Edits to an antibody Fv against a regulatory protein

The target is a regulatory protein, or possibly one domain of it, with the sequence: MKKNANPAATVAAWNSAYPAGTEVNYRSHRHATPKRTRTTTEAQVLGGHTAVVWLAGVSGCVALSHCEPA

The starting Fv, numbered sequentially along each chain, is: VH: EVQLVESGGGLVQPGGSLRLSCAASGFTFSNYNMNWVRQAPGKGLEWVSYIYKSGRFIYYADSVKGRFTISRDNAKNSLYLQMNSLRAEDTAVYYCARLGNSRPTILTMEHWGQGTLVTVSS VL: DIQLTQSPSSLSASVGDRVTITCQASQDVSYALNWYQQKPGKAPKLLIYDASRLHTGVPSRFSGSGSGTDFTFTISSLQPEDIATYYCQQTFSIKSLTFGGGTKVEIK

Computed backbone of the complex, before any changes:
């Protein structure tokens, strides 16, 4: 599972397409049942290497790669 | 003190046009997403339109798509609703509403103006 | 669009009564449901957001519960100043922030 090679570009692409409040299907891990929720923030780069976002009803931020826009 | 003051309502004939304004004060307008909500006399609330703080994302209720245009001027602290091809069913009090800007409140209408009445009648 | 059905459409109760209003969504909205109060001749006022969170300054006699499709709004002890129409609103779908039809509450 590769880290995002350019997390700033990933965040910019997401934020240009989706406002805070966007409906997503979220998986906590590869085989988890998807949870239908929405973003509560724009995406941002965490720690210089990970594209992340915050979701309604989920503690802490999550990786953008775990979120599919619905 | 947060204030939202709608204006521009009035009497207009079917097929006519009207432009509503909402003047914002007491907060940094450019940091907040905004809505228009309407209420026909004696009826419930109906969401009309949403605009993102930057103006980049805009959504409309199906009942007004193609006829109404939401816009904002962040330099003038103002929100607008251009209403074209007006119909009798557009008769309502029109409210502007400020959404929250925290994680739990980004789609929550925390502050409302007093409303402006639009009457569409022959 | 997500449709919200409020029940009842109106009610009358005595001061001190427990009042319960329900809101049913046509599809799962998770916890993304708000409650607003509108007094006659006034703009709506936010009471509860995210199903159960009390907005700042709202008296503790107001509460909300539920998730998914079924939501409840409660006034634990009705006061004379609570005469109003109450609306639910779903905030799950940014593209359609629909309201319920409202529940008018009156004092006997």

Nothing here has been tested at the bench, and all structures and outcomes are computed predictions.

Round 1. VH Y52L + VL D28Q + VL T91E + VL F92W ranks far lower than the starting design, and its placement on the target is uncertain. In the parent, VH Y52 rests on target P19 and hydrogen-bonds to E42, a bond leucine cannot make. In CDR-L3, VL T91 has a backbone hydrogen bond with target R38, and VL F92 lies against target E23, R36 and T37. VL D28 has no lasting contact. The effects of these edits cannot be separated.

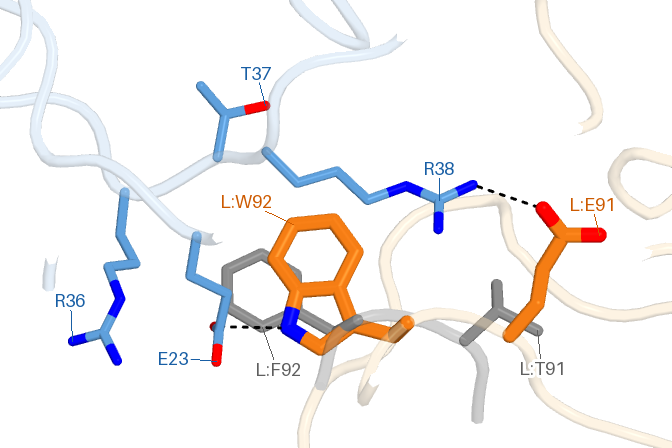
VL F92W and VL T91E near target E23, R36, T37 and R38, with old side chains gray, new ones orange and target residues blue. Each close-up shows one of several predicted models, with close polar atoms joined by dashes; the discussion ignores those that don't recur across predictions.

Round 2. With VL R53K, the ranking is essentially unchanged and the parent is kept. Neither arginine nor lysine at this CDR-L2 position holds a contact with the target, and the charge is conserved.

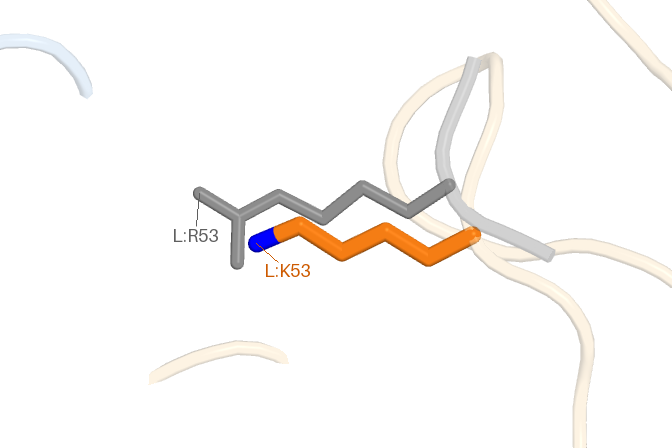
VL R53K, with no target residue near enough to draw.

Round 3. VH R56K + VH R103N ranks far lower, with no reliable binding geometry. VH R56 had hydrogen-bonded to the backbone of target S16, in a helix. VH R103, in CDR-H3, had hydrogen-bonded to target T40 and lain against T40, T41 and W54. Asparagine probably lacks the reach to cover that patch, though either edit could be responsible.

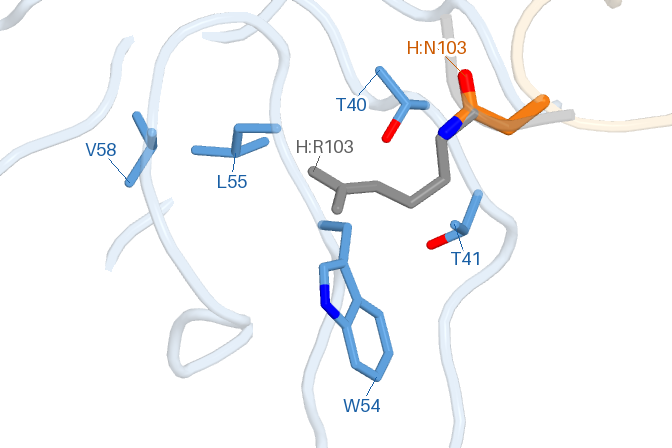
VH R103N beside target T40, T41 and W54.

Round 4. VL F92L + VL I94N ranks higher and becomes the parent. VL L92 covers the same target residues as the phenylalanine. VL I94 had offered only nonpolar contact with target P19 and G21, whereas VL N94 hydrogen-bonds to the backbone of target A20 and pairs backbone to backbone with G21. VH L107 also gains contact with target G21. A polar residue plausibly suits this exposed main chain, but neither edit is tested alone.

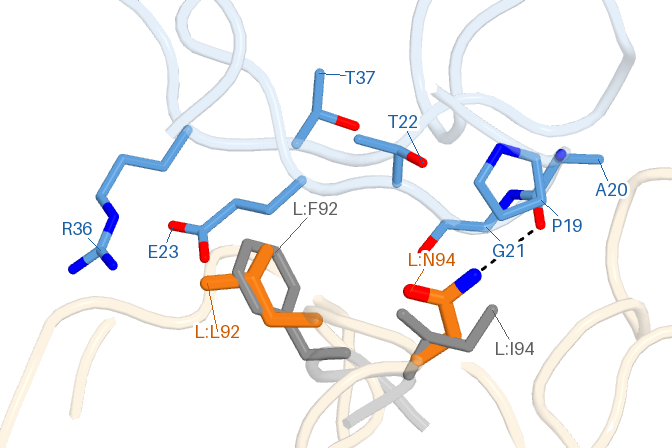
VL F92L and VL I94N with target P19 to E23, R36 and T37.

Round 5. VH Y52L + VH R56L + VH Y59S + VL S30D ranks far below the new parent and cannot be placed with confidence. Leucine again removes the hydroxyl with which VH Y52 can bond to target E42. The other old contacts are slight: VH R56 now only grazes target N15 and S16, VH Y59 grazes target P19, and VL S30 grazes target K35 and R36. No single cause stands out.

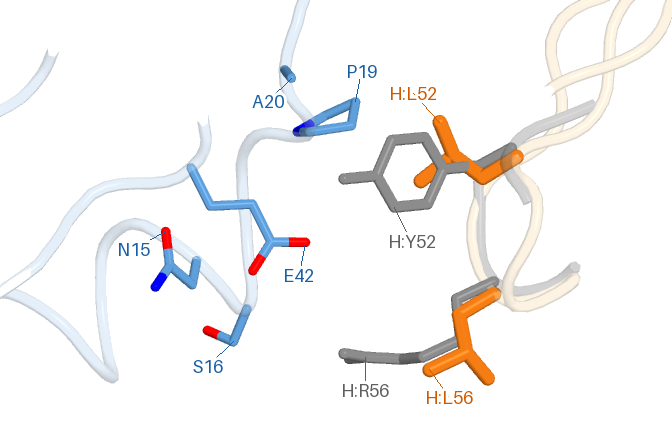
VH Y52L and VH R56L, laid onto the parent's pose, near target N15, S16, P19 and E42.

Round 6. The combination VH F57Y + VH R103P + VL R53K + VL N94I ranks far lower, and no dependable complex emerges. It alters the VH F57 ring that spans target S16 to P19 and undoes the VL N94 substitution beside target A20 and G21. It also trades the long VH R103 side chain for a proline, which may constrain CDR-H3. Only the lysine edit has already been tried alone, without effect.

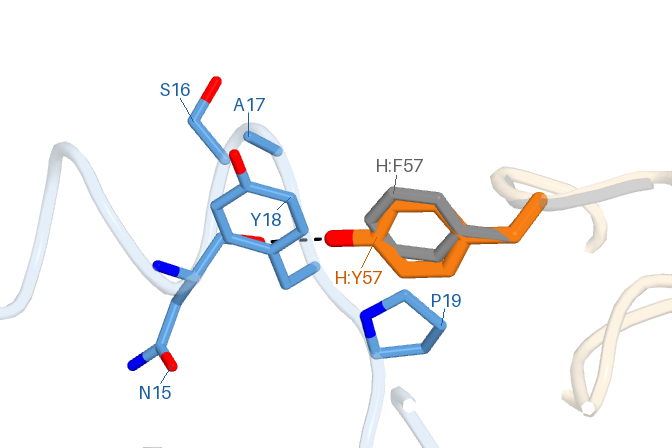
VH F57Y beside target N15 to P19.

Round 7. On its own, VH Y59N ranks far lower. The tyrosine only brushes target P19, and the asparagine makes no steady contact. VL N94 loses its bond to target A20, while VL S93 meets target E23 and VL K95 bonds to the backbone of target A70. These shifts hardly explain so large a fall. The ring may support neighbouring binder residues.

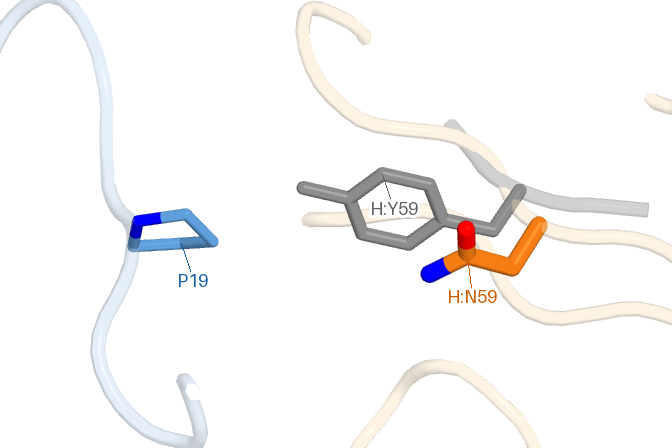
VH Y59N near target P19.

Round 8. VH F57Y, now alone, ranks lower. The tyrosine hydrogen-bonds to the backbone of target N15 and stays on P19, but gives up the phenylalanine's contact with target S16, A17 and Y18. VH R56 gains a hydrogen bond to target S16. The added hydroxyl seems to reposition the ring, and the new bonds do not compensate.

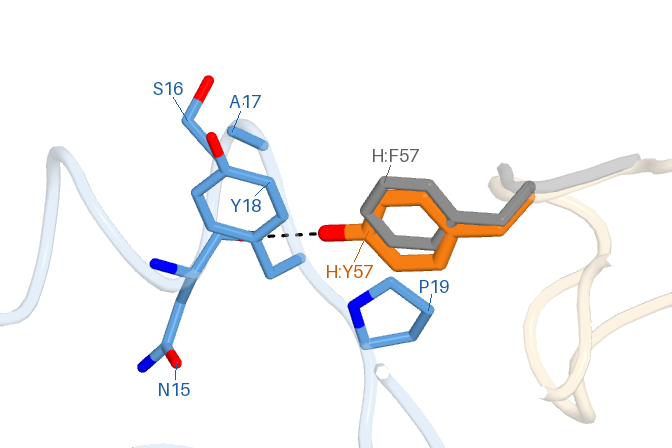
VH F57Y with target N15, S16, A17, Y18 and P19.

Round 9. VL A32L ranks higher and is carried forward. In CDR-L1, the alanine scarcely reaches target R38, while the leucine sits against both R38 and A56. VL T91 gains a further hydrogen bond to target R38, and VL D50 loses its salt bridge to it. Nonpolar bulk along the arginine's aliphatic stem appears to be worth more than that charge pair.

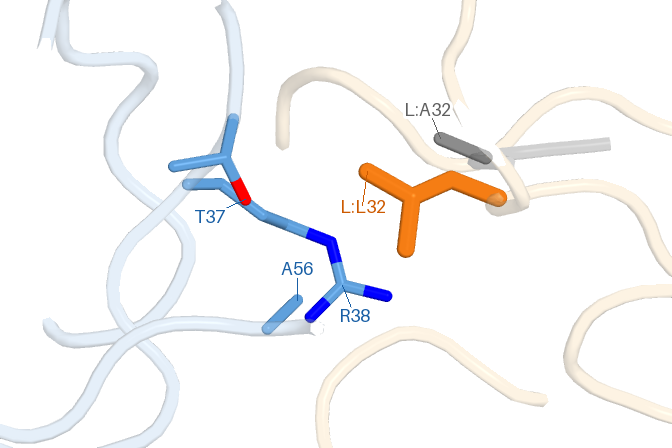
VL A32L beside target T37, R38 and A56.

Round 10. A far lower rank follows VL L92Y. The leucine lies on target E23, R36 and T37, all in strands, but the tyrosine contacts target R38 and A56 instead. VH F57 loses touch with target S16, VH L107 with target G21, and VL Q27 loses a hydrogen bond to target R36. Since phenylalanine fits this site in the starting design, the hydroxyl is a likelier cause of the rearrangement than the ring.

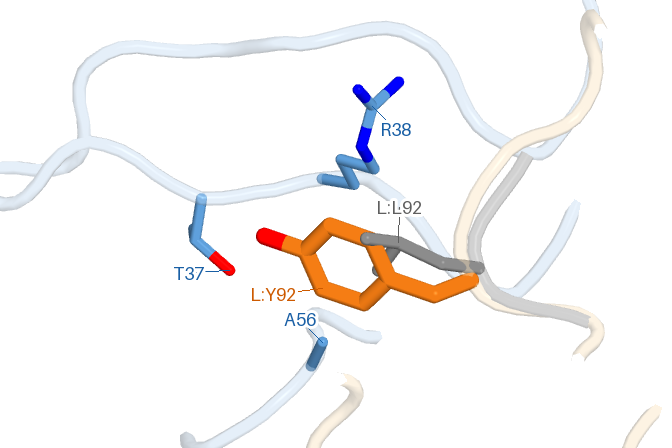
VL L92Y near target T37, R38 and A56, with the old binder laid onto the new pose.

Round 11. VH F57M + VH L107R ranks far lower, leaving the binding mode unresolved. VH F57 had covered target S16, A17 and P19, and VH L107 had nestled against target G21 and R38. A new arginine beside target R38 could be repelled, although the flexible methionine may also contribute.

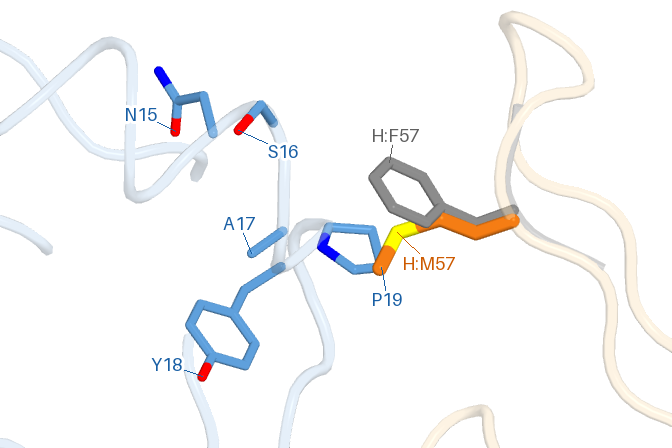
VH F57M, laid onto the parent's pose, near target S16, A17 and P19.

Round 12. VL L32Q ranks lower than the parent. Glutamine hydrogen-bonds to target R38 but lacks the leucine's snug contact with R38 and A56, and VL T91 loses the bond it gained in round 9. This supports a preference for nonpolar filling at VL position 32.

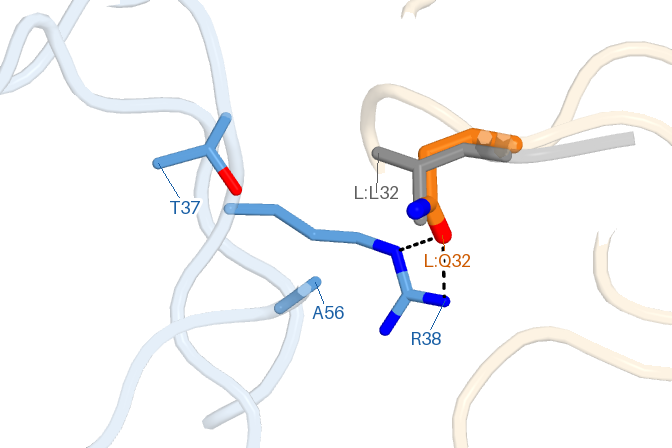
VL L32Q beside target T37, R38 and A56.

Round 13. The single edit VL S93M also ranks lower. Serine lightly touches target G21 and E23, and methionine is just as peripheral, near target E23 and R36. The neighbouring VL N94, however, loses its hydrogen bonds to the backbone of target A20 and G21. The larger side chain probably displaces this part of CDR-L3.

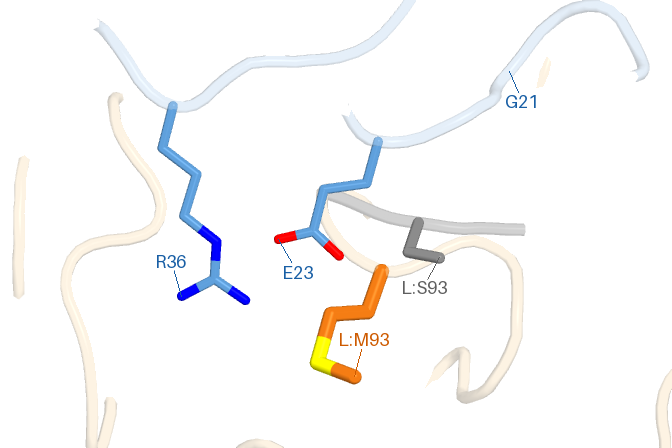
VL S93M near target G21, E23 and R36.

Round 14. For VH Y50Q + VH R103Q, the rank is lower. VH Q103 still touches target T40, but without the arginine's hydrogen bond or its reach to target T41 and W54. VH Q50 loses a faint contact with target A20. Hydrogen bonds reshuffle: VH Y52 moves from target E42 to the A20 backbone, VL S93 and VL K95 gain bonds to target E23 and A70 respectively, and VL T91 and VL N94 lose bonds to target R38 and A20. The shorter residue at VH 103 is a plausible cause, but is not isolated.

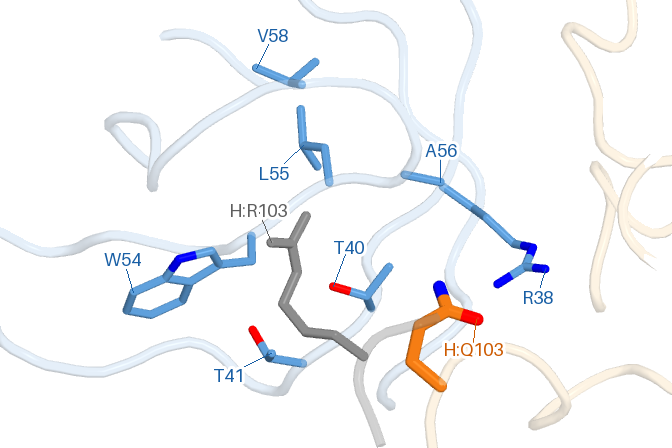
VH R103Q near target T40, T41 and W54.

Round 15. VH F57V + VH R103L + VL L92K + VL S93H ranks far lower, with no trustworthy placement. Valine shrinks the side chain over target S16, A17 and P19, and VH L103 cannot make the arginine's hydrogen bond to target T40. VL K92 brings positive charge near target R36, and VL H93 adds bulk where methionine fared poorly. Any of these could contribute.

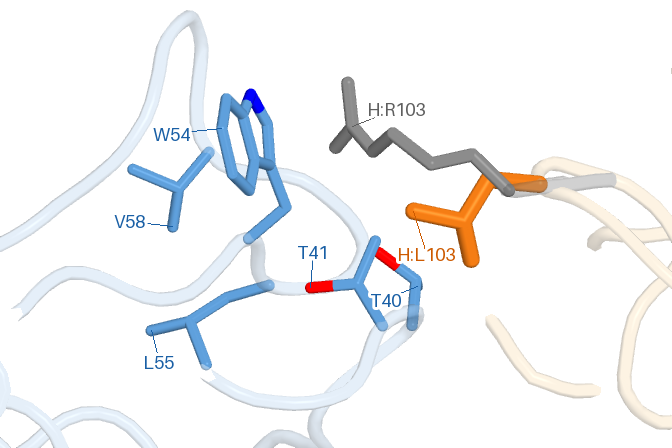
VH R103L, laid onto the parent's pose, near target T40, T41 and W54.

Round 16. VH Y52N + VH F57V + VH Y59F + VL L92F ranks higher and replaces the parent. VH N52 and VH V57 both stay on target P19, giving up the E42 hydrogen bond and the S16 and A17 contacts, respectively. VH Y50 now joins them on target P19, and VH K53 forms a salt bridge with target E42, perhaps because the smaller side chains make room. VH F59 keeps a ring but has no steady contact, and VL F92 covers the same strand residues as leucine. VL N94 loses its bond to target A20, while VL K95 gains one to the backbone of target A70. The gain belongs to the edits as a set.

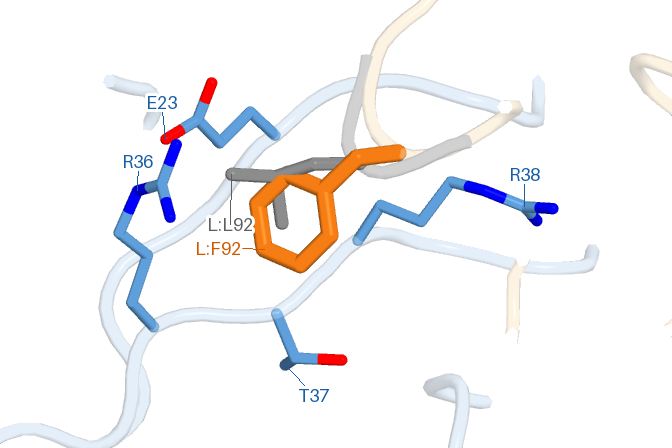
VL L92F against target E23, R36, T37 and R38.

The round 16 design is the best overall, ranking far higher than the start with a confidently predicted interface. It carries VH Y52N + VH F57V + VH Y59F + VL A32L + VL I94N, with VL F92 restored.

Its sequence is: VH: EVQLVESGGGLVQPGGSLRLSCAASGFTFSNYNMNWVRQAPGKGLEWVSYINKSGRVIFYADSVKGRFTISRDNAKNSLYLQMNSLRAEDTAVYYCARLGNSRPTILTMEHWGQGTLVTVSS VL: DIQLTQSPSSLSASVGDRVTITCQASQDVSYLLNWYQQKPGKAPKLLIYDASRLHTGVPSRFSGSGSGTDFTFTISSLQPEDIATYYCQQTFSNKSLTFGGGTKVEIK

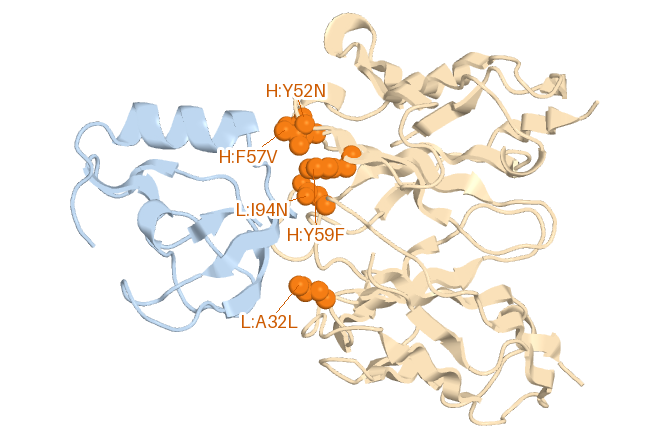
The final complex, with the target pale blue, the binder pale orange and side chains that differ from the start as orange spheres.

Against this target, the predictions favor leucine at VL 32 and VH 107 around target R38, with VL T91 supplying hydrogen bonds to it. They favor phenylalanine or leucine at VL 92, over target E23, R36 and T37, and a small VL S93 beside a VL N94 that pairs with the target G21 backbone. Target P19 is best served by close contact from VH Y50, N52 and V57, with VH K53 meeting target E42 and an aromatic ring kept at VH 59. The long VH R103 suits the target T40, T41 and W54 patch: every variant replacing it ranks lower, though each carries other edits.

The predictions disfavor tyrosine at VL 92 or VH 57, glutamine in place of VL L32, methionine at VL 93 and asparagine at VH 59. A new hydrogen bond does not improve the rank in these rounds when it comes at the cost of close nonpolar contact in an otherwise unchanged design.